# An antibody Fv against competence protein TfoX

The target is the bacterial competence protein TfoX, or possibly one domain of it.

Target sequence: MKNLGPKSREWLASVGVHSWDDVARLGVVETYKMVKEAYPEKVTLNMLYGLQAGLLEIPWNELPQDIKDELKRQVEEM

Starting Fv: VH: QVQLVQSGAEVKKPGSSVKVSCKASGGNFNTLLIIWVRQAPGQGLEWMGRIIPGFGITNYAQKFQGRVTITADKSTTTAYMELSSLRSEDTAVYYCARTDLRILLFIAEDWGQGTLVTVSS VL: DIQMTQSPSTLSASVGDRVTITCRASQSISNNLAWYQQKPGKAPKLLIYKASTLESGVPSRFSGSGSGTEFTLTISSLQPDDFATYYCQQYLRSSSTFGQGTKLEIK

Predicted complex (target, then binder):
């Protein structure tokens, strides 16, 4: 998974996520929840935003605030 | 409501290029995803490509790779699709469509009126 | 590219009928499937996304189901306004494909 740090790739692999196609099939919010559950003290909202930016193929630090707010809303909605 | 208004019909010769415009009004152009879809007479819908205008990032269907160029101009909130090396089988209605990236889906919520491009010798 | 195959290509039915249109993906797309309706001379209209979620303003007689590689669009009681061509679209990643379409005709 290009553009992810080695720790993020390790955590994703531990829950069966090895590719961006895997993230797309599960969905960003579901992928985040799986990794957060496995590593609750290490995984932050930056993982959520980075997963979405990766699927959109945009730079990590350029994800629009409106998209971040919607992702947070979906995580809280469960 | 986002409105998408496309440029008018065109008649082209084989071997030439066409550039269709799609003006978006309403919504936030920086969070739009614009897709291009064509439909030959009596045929189905064919996805050509898409652009995220805020970043200029594009993806193209394999069939059109190398012949299609999709661009956007943020100052005029207009997207463009250019198809080169035209052939008679490129005769079709060309649609632009959009979604808001904030819904996190790559679907086509709103559609332009379509632009007929006729390629004839 | 992920191939999408619709069946049937043409379907003849009467007002009041229950009709089902299928769409098959060449690889798993999870629930990343949309359905569109198109009438002659008009742009397509979004009906369903996420395989089963109705777009706002779409009549409840339309429903979608499926996940993975097999999907269905069902119209529970066909109305005169429903005679049209229907397309599925996969949108798993940044690129997309449409099915070839199903023309729903009045019998």
């Amino acid at each position: 998974m290009k553009n992810l740090g080695p720790k993020s790739r390790e955590w994703l692999a531990s829950v069966g996520v090895h590719s961006w196609d895997d993230v797309a099939r599960l969905g960003v919010v579901e992928t985040y929840k799986m990794v957060k559950e496995a590593y609750p003290e290490k995984v932050t909202l930056n993982m959520l935003y980075g997963l979405q930016a990766g699927l959109l193929e945009i730079p990590w630090n350029e994800l629009p605030q409106d998209i971040k707010d919607e992702l947070k809303r979906q995580v809280e909605e469960m | 409501q986002v409105q998408l208004v496309q440029s008018g019909a065109e008649v082209k010769k084989p071997g030439s290029s066409v550039k269709v415009s799609c003006k978006a009004s309403g919504g936030n152009f920086n969070t739009l995803l614009i897709i291009w879809v064509r439909q030959a007479p009596g045929q189905g819908l064919e996805w050509m490509g898409r652009i995220i205008p805020g970043f200029g990032i594009t993806n193209y269907a394999q069939k059109f790779q190398g012949r299609v160029t999709i661009t956007a101009d943020k100052s005029t909130t207009t997207a463009y699709m250019e198809l080169s090396s035209l052939r008679s089988e490129d005769t079709a209605v060309y649609y632009c469509a959009r979604t808001d990236l904030r819904i996190l889906l790559f679907i086509a919520e709103d559609w332009g009126q379509g632009t007929l491009v006729t390629v004839s010798s | 590219d992920i191939q999408m195959t619709q069946s049937p290509s043409t379907l003849s039915a009467s007002v009041g009928d229950r009709v089902t249109i299928t769409c098959r993906a060449s690889q798993s797309i999870s629930n990343n499937l949309a359905w569109y309706q198109q009438k002659p001379g008009k742009a397509p209209k979004l009906l369903i996304y996420k395989a089963s979620t109705l777009e706002s303003g779409v009549p409840s007689r339309f429903s979608g189901s499926g996940s993975g590689t097999e999907f269905t669009l069902t119209i529970s009681s066909l109305q005169p306004d429903d005679f049209a061509t229907y397309y599925c679209q996969q949108y798993l990643r940044s690129s997309s494909t449409f099915g070839q379409g199903t023309k729903l005709e009045i019998k």

The site is mostly helical. It includes a patch formed by Trp20, Asp21, Ala24 and Arg25, nonpolar residues such as Leu56, Ile58, Pro64 and Ile67, and the acidic Glu57 and Asp66. Antibody residues carry the prefix H: (heavy) or L: (light) and are numbered sequentially along each chain; target residues have no prefix.

All structures and binding effects here are computed, not measured. Each mutant is made from, and compared with, the best design so far, called the parent sequence.

## CDR-H3 and the light-chain loops

Benchmarked against the parent sequence, the H:p.Leu104Pro mutant ranks lower for predicted binding. In CDR-H3, leucine rests against Gln52 and Leu71, whereas proline reaches only Gln52. Its shorter reach and constrained backbone probably fit this surface less well, and leucine stays.

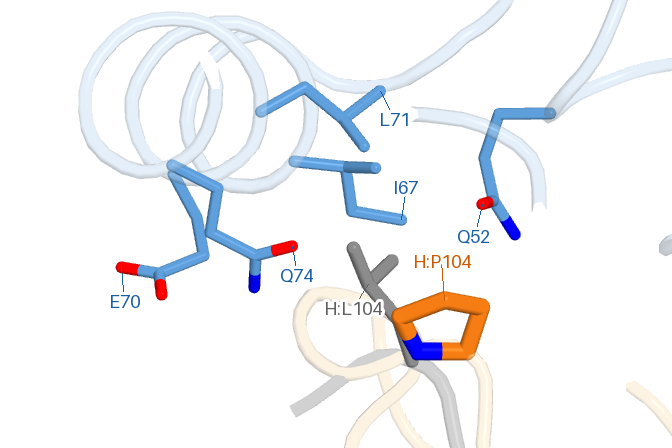
H:p.Leu104Pro near Gln52 and Leu71, with the old side chain in gray, the new one in orange and target residues in blue. In every panel, a dashed line is a polar contact in that particular model; the text follows the consensus of the predictions, so the two can differ.

As for L:p.Arg93Phe in CDR-L3, the binder is predicted to bind worse. Arginine lies along Trp20, Asp21 and Ala24 and forms a salt bridge with Asp21. Phenylalanine keeps Trp20 and meets Leu55 and Glu57, but the bridge disappears, as do hydrogen bonds from L:Asn32 to the Ala24 backbone and from L:Ser94 to Glu57. An aromatic ring seems a poor substitute for this polar network, so arginine is retained.

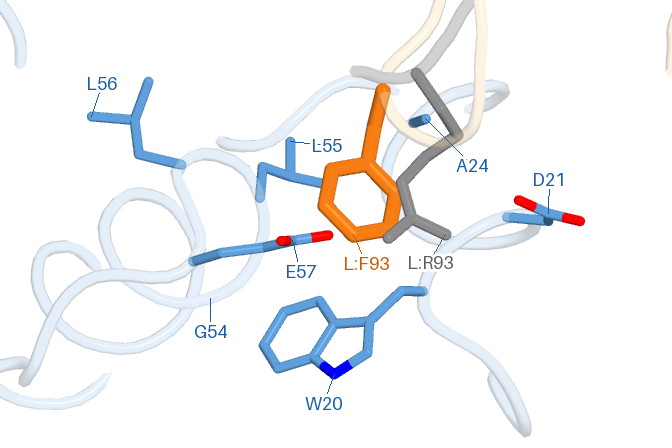
L:p.Arg93Phe with Trp20, Asp21, Ala24, Leu55 and Glu57.

The combination of H:p.Asn59Tyr, L:p.Ser28Tyr and L:p.Leu92Ile greatly weakens the predicted interaction. In the parent sequence, H:Asn59 grazes Glu57, the L:Ser28 backbone hydrogen-bonds to Arg25, and L:Leu92 covers Ala24 and Arg25. The mutant cannot be placed reliably on the target, so its contacts offer no explanation. All three mutations are dropped.

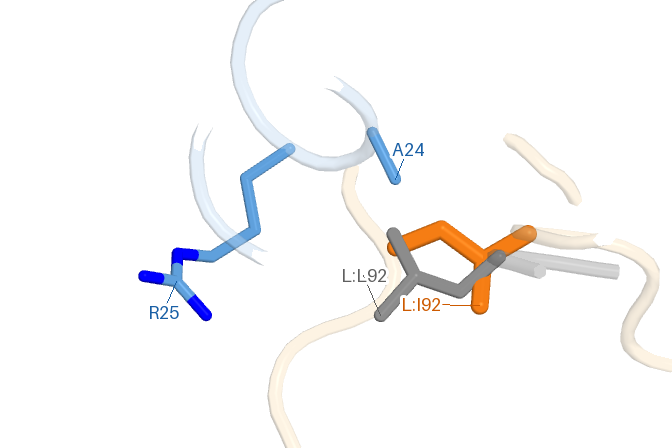
L:p.Leu92Ile beside Ala24 and Arg25.

Following L:p.Ser30Trp and L:p.Ser94Arg, the modelled complex is far less stable. These serines hydrogen-bond to the Arg25 backbone and to Glu57, respectively. Much larger side chains may crowd the interface, but the mutant's binding geometry is uncertain and neither mutation is tested alone. Both are discarded.

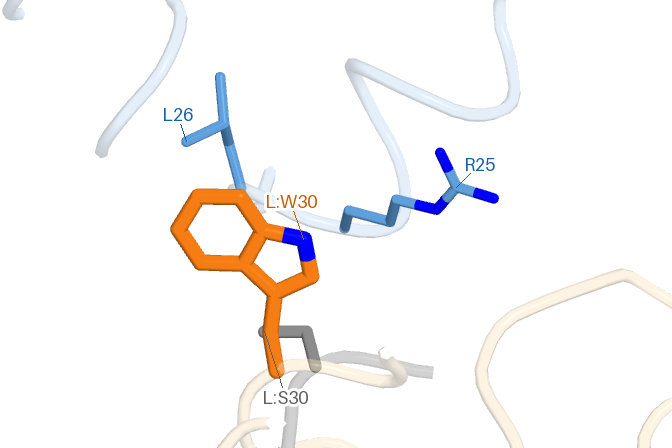
L:p.Ser30Trp near Arg25 and Leu26.

Against the parent sequence, L:p.Leu92Arg ranks far lower for predicted binding. No dependable arrangement of the complex emerges, but this single mutation identifies the position as sensitive. Leucine's size and shape probably suit Ala24 and the aliphatic stem of Arg25, whereas arginine is longer and would bring like charges together. Leucine remains.

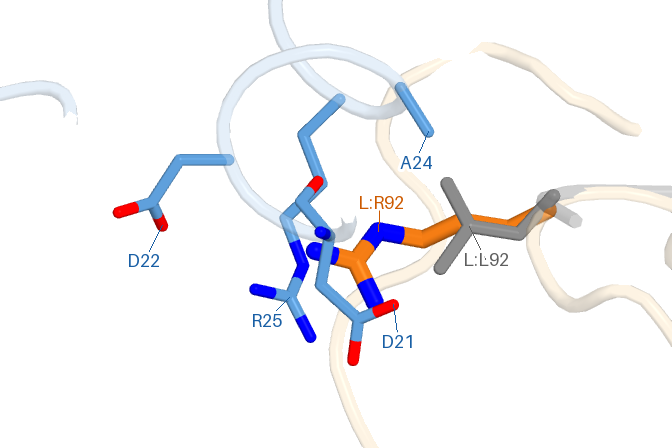
L:p.Leu92Arg, overlaid on the parent sequence's pose, near Asp21, Ala24 and Arg25.

## The heavy chain around Asp66

With H:p.Gly54Arg in CDR-H2, the binder is expected to bind better. Glycine makes no lasting contact, while arginine reaches Pro64 and forms a salt bridge with Asp66. Neighbouring H:Phe55 gives up Glu62. The new contacts may help, although they do not establish that charge is responsible. This mutant becomes the parent sequence.

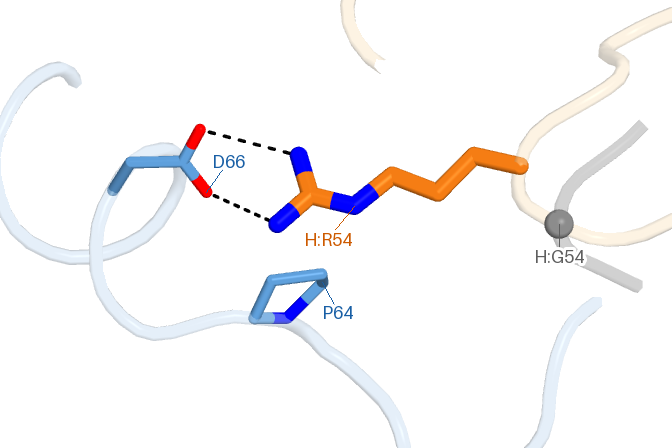
H:p.Gly54Arg with Pro64 and Asp66.

H:p.Arg54Met leaves the predicted interaction about the same. Methionine holds neither Pro64 nor Asp66, but H:Asn28 now hydrogen-bonds to Asp66, H:Thr31 meets Ile67 and H:Ile52 meets Leu56. These contacts may compensate, and the salt bridge appears replaceable. Arginine stays in the parent sequence.

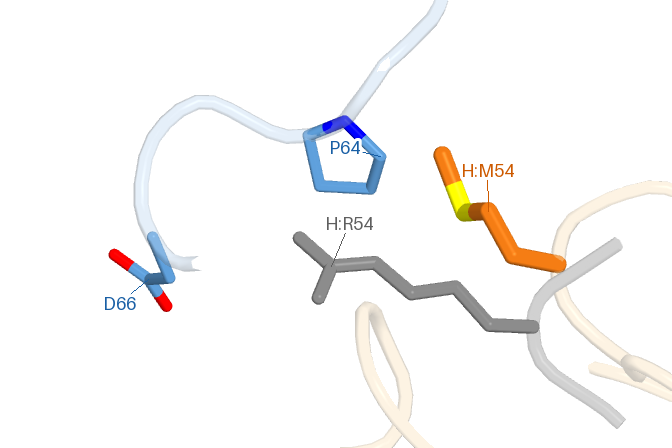
H:p.Arg54Met near Pro64 and Asp66.

Following H:p.Arg102Asn in CDR-H3, the computed complex is less stable. In the current parent sequence, this arginine leans against Asp66 without its original salt bridge. Asparagine only brushes Asp66, Ile67 and Glu70. A short polar side chain probably offers too little packing surface, and the mutation is not kept.

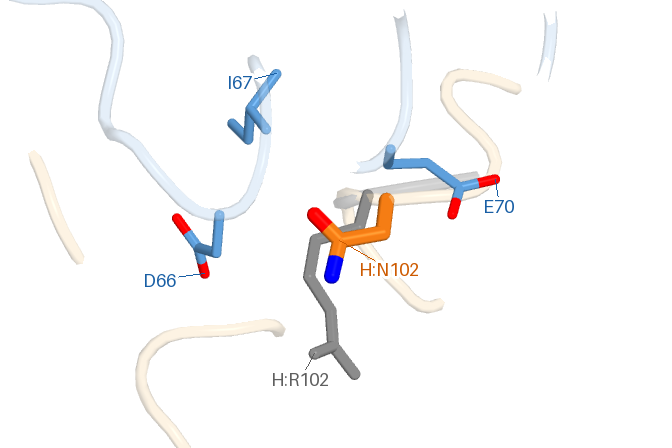
H:p.Arg102Asn with Asp66, Ile67 and Glu70.

## Loops facing Arg25, Glu57 and Ile67

The mutant carrying L:p.Ser28Thr and L:p.Leu92Asn ranks far below the parent sequence for predicted binding. The original residues both engage Arg25, but the mutant's placement is too uncertain to show what happens to those contacts. A polar amide may suit leucine's spot poorly, though the two effects cannot be separated. Neither mutation is adopted.

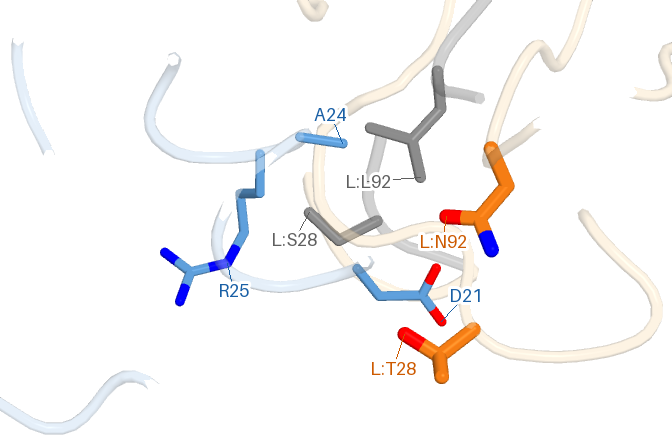
L:p.Leu92Asn and L:p.Ser28Thr near Asp21, Ala24 and Arg25.

As for H:p.Arg102Leu with H:p.Ile103Thr, the binder ends up with better predicted binding. H:Leu102 keeps the contact with Asp66 and adds hydrophobic Ile67, while position 103 has no persistent target contact before or after. Nonpolar packing at 102 would also fit the asparagine result, but threonine could contribute through the loop's shape. Both mutations enter the parent sequence.

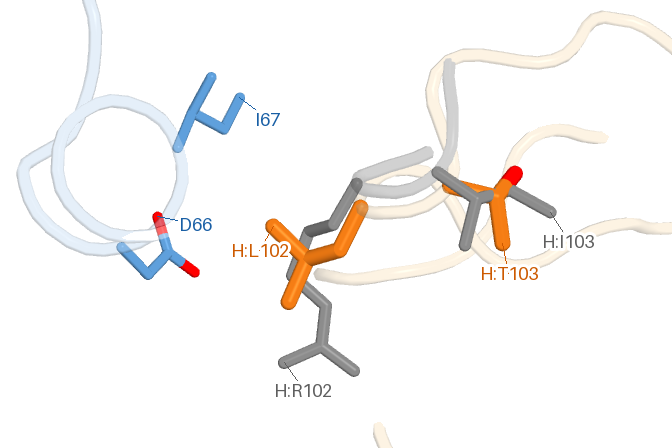
H:p.Arg102Leu and H:p.Ile103Thr near Asp66 and Ile67.

Together, H:p.Ile57Lys, L:p.Ser30Gly and L:p.Thr53Ser strengthen the predicted interaction. In CDR-H2, lysine trades isoleucine's contact with Ile58 for packing and a salt bridge with Glu57, which L:Arg93 now also bridges. L:Gly30 loses serine's hydrogen bond and only skims Arg25, and light-chain position 53 remains without a steady contact. Better charge pairing around Glu57 is a plausible cause, though no mutation is isolated. All three are carried forward.

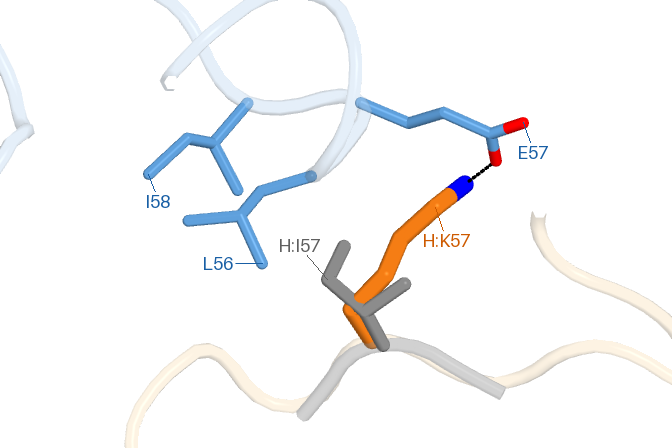
H:p.Ile57Lys with Leu56, Glu57 and Ile58.

Following L:p.Ser28Ile in CDR-L1, the modelled complex is about equally stable. The hydrogen bond to Arg25 survives, consistent with its coming from the binder's backbone. Isoleucine adds packing against Arg25 without evident benefit, and serine is kept.

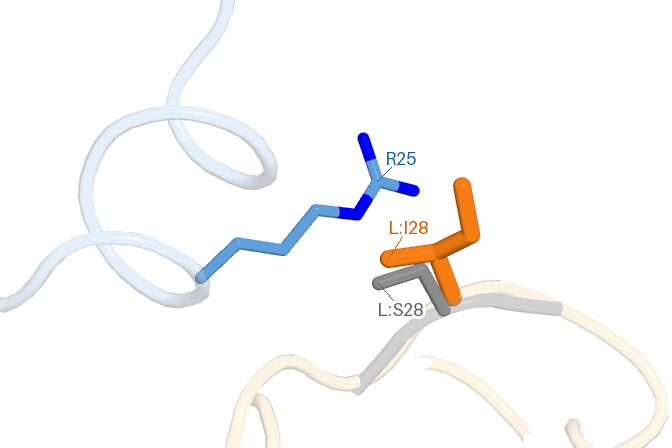
L:p.Ser28Ile beside Arg25.

## CDR-L3 and neighbouring loops

Benchmarked against the parent sequence, the mutant combining H:p.Asn59Tyr, L:p.Leu92Ser and L:p.Arg93Lys ranks far lower for predicted binding. H:Tyr59 loses the hydrogen bond that asparagine now makes to Glu57, and L:Ser92 reaches Ala24 but not Arg25. L:Lys93, although still positive, abandons Trp20 and the bridges to Asp21 and Glu57 in favor of Leu55.

Elsewhere, L:Asn32 switches from the Ala24 backbone to that of Arg25, H:Phe55 takes over Ile67 from H:Leu101, and H:Phe106 leaves Leu56. This suggests a shift of the whole interface that cannot be assigned to one mutation. The parent sequence is unchanged.

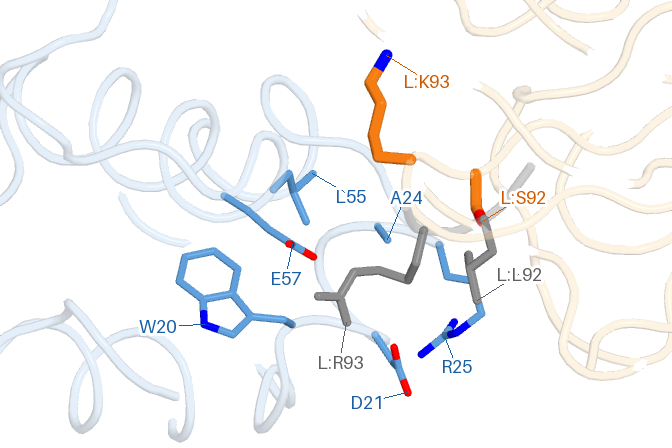
L:p.Arg93Lys and L:p.Leu92Ser with Trp20, Asp21, Ala24, Arg25, Leu55 and Glu57.

With H:p.Arg54Tyr, L:p.Asn32Tyr and L:p.Ser94Asp, the binder is predicted to bind far worse. H:Tyr54 releases Pro64 and Asp66. L:Tyr32 preserves the hydrogen bond to the Ala24 backbone and adds packing against Ala24 and Arg25. L:Asp94 replaces a hydrogen bond to Glu57 with a nearby negative charge. Repulsion is a likely contributor, especially as methionine at heavy-chain position 54 loses the same contacts without a predicted penalty. None of these mutations is retained.

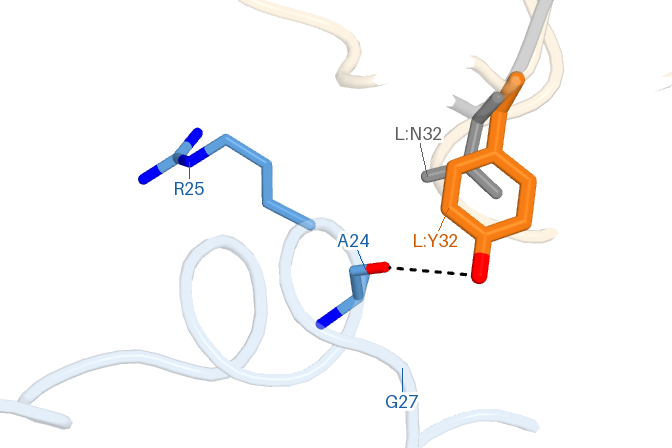
L:p.Asn32Tyr near Ala24, Arg25 and Gly27.

The pairing of H:p.Phe106Tyr and L:p.Leu92Pro sharply weakens the predicted interaction. H:Tyr106 makes only glancing contact with Leu56, where phenylalanine sits closely, and L:Pro92 keeps Ala24 but loses Arg25. H:Asn59 and L:Ser94 both lose their hydrogen bonds to Glu57. Either a hydroxyl beside a nonpolar residue or a stiffened CDR-L3 could disturb the fit, and both mutations are left out.

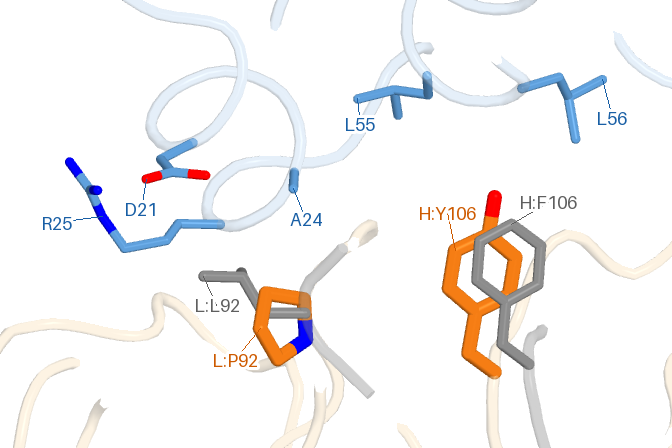
L:p.Leu92Pro and H:p.Phe106Tyr with Ala24, Arg25 and Leu56.

Following H:p.Leu104Tyr and L:p.Leu92Ile, the computed complex is far less stable. H:Tyr104 keeps leucine's contact with Gln52 and reaches Ile67, which H:Leu101 loses. L:Ile92 still touches Ala24 and Arg25. The larger ring or the altered branching may spoil the fit, but these modest contact changes do not explain so large a drop. Both leucines stay.

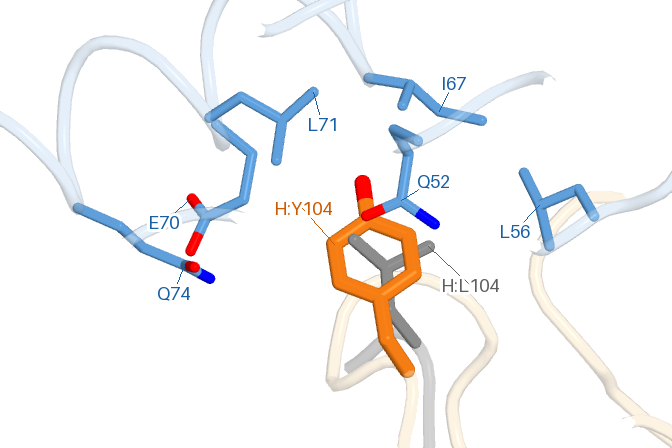
H:p.Leu104Tyr near Gln52, Ile67 and Leu71.

## The complete interface

The best design overall carries H:p.Gly54Arg, H:p.Ile57Lys, H:p.Arg102Leu, H:p.Ile103Thr, L:p.Ser30Gly and L:p.Thr53Ser. Its predicted binding is far better than that of the starting Fv, and its interface is modelled with confidence.

Final Fv: VH: QVQLVQSGAEVKKPGSSVKVSCKASGGNFNTLLIIWVRQAPGQGLEWMGRIIPRFGKTNYAQKFQGRVTITADKSTTTAYMELSSLRSEDTAVYYCARTDLLTLLFIAEDWGQGTLVTVSS VL: DIQMTQSPSTLSASVGDRVTITCRASQSIGNNLAWYQQKPGKAPKLLIYKASSLESGVPSRFSGSGSGTEFTLTISSLQPDDFATYYCQQYLRSSSTFGQGTKLEIK

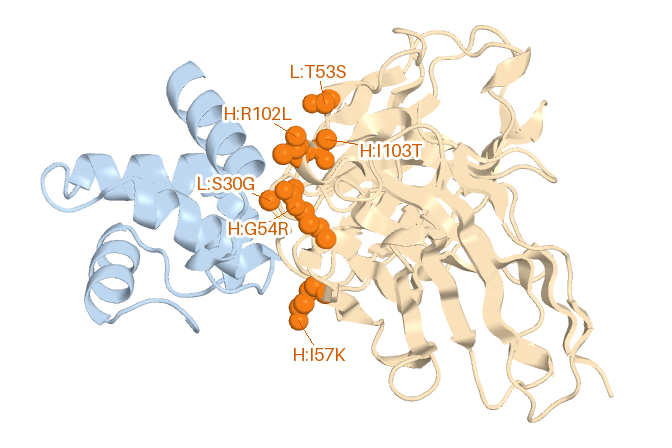
The final complex, with the target in pale blue, the binder in pale orange and side chains that differ from the start as orange spheres.

The predictions favor a nonpolar CDR-H3, with H:Leu101 and H:Leu102 against Ile67, H:Leu104 against Gln52 and H:Phe106 against Leu56. Nearby, H:Phe55 covers Ile58 and Pro64. On the light chain they favor L:Leu92 over Ala24 and Arg25: every mutant that replaces it fares far worse, although only arginine is tested alone.

Around the target's acidic residues, the predictions favor positive or hydrogen-bonding partners. L:Arg93 spans Asp21 and Glu57 while lying against Trp20, and H:Lys57, H:Asn59 and L:Ser94 also engage Glu57. H:Arg54 pairs with Asp66, though methionine does about as well. L:Gln27, L:Ser28 and L:Asn32 supply hydrogen bonds around Ala24 and Arg25, with isoleucine tolerated at light-chain position 28.

The predictions argue against proline at heavy-chain position 104, asparagine at heavy-chain position 102, arginine at light-chain position 92 and phenylalanine at light-chain position 93. Less directly, they discourage a negative charge beside Glu57 and bulky replacements for the small polar residues at the interface.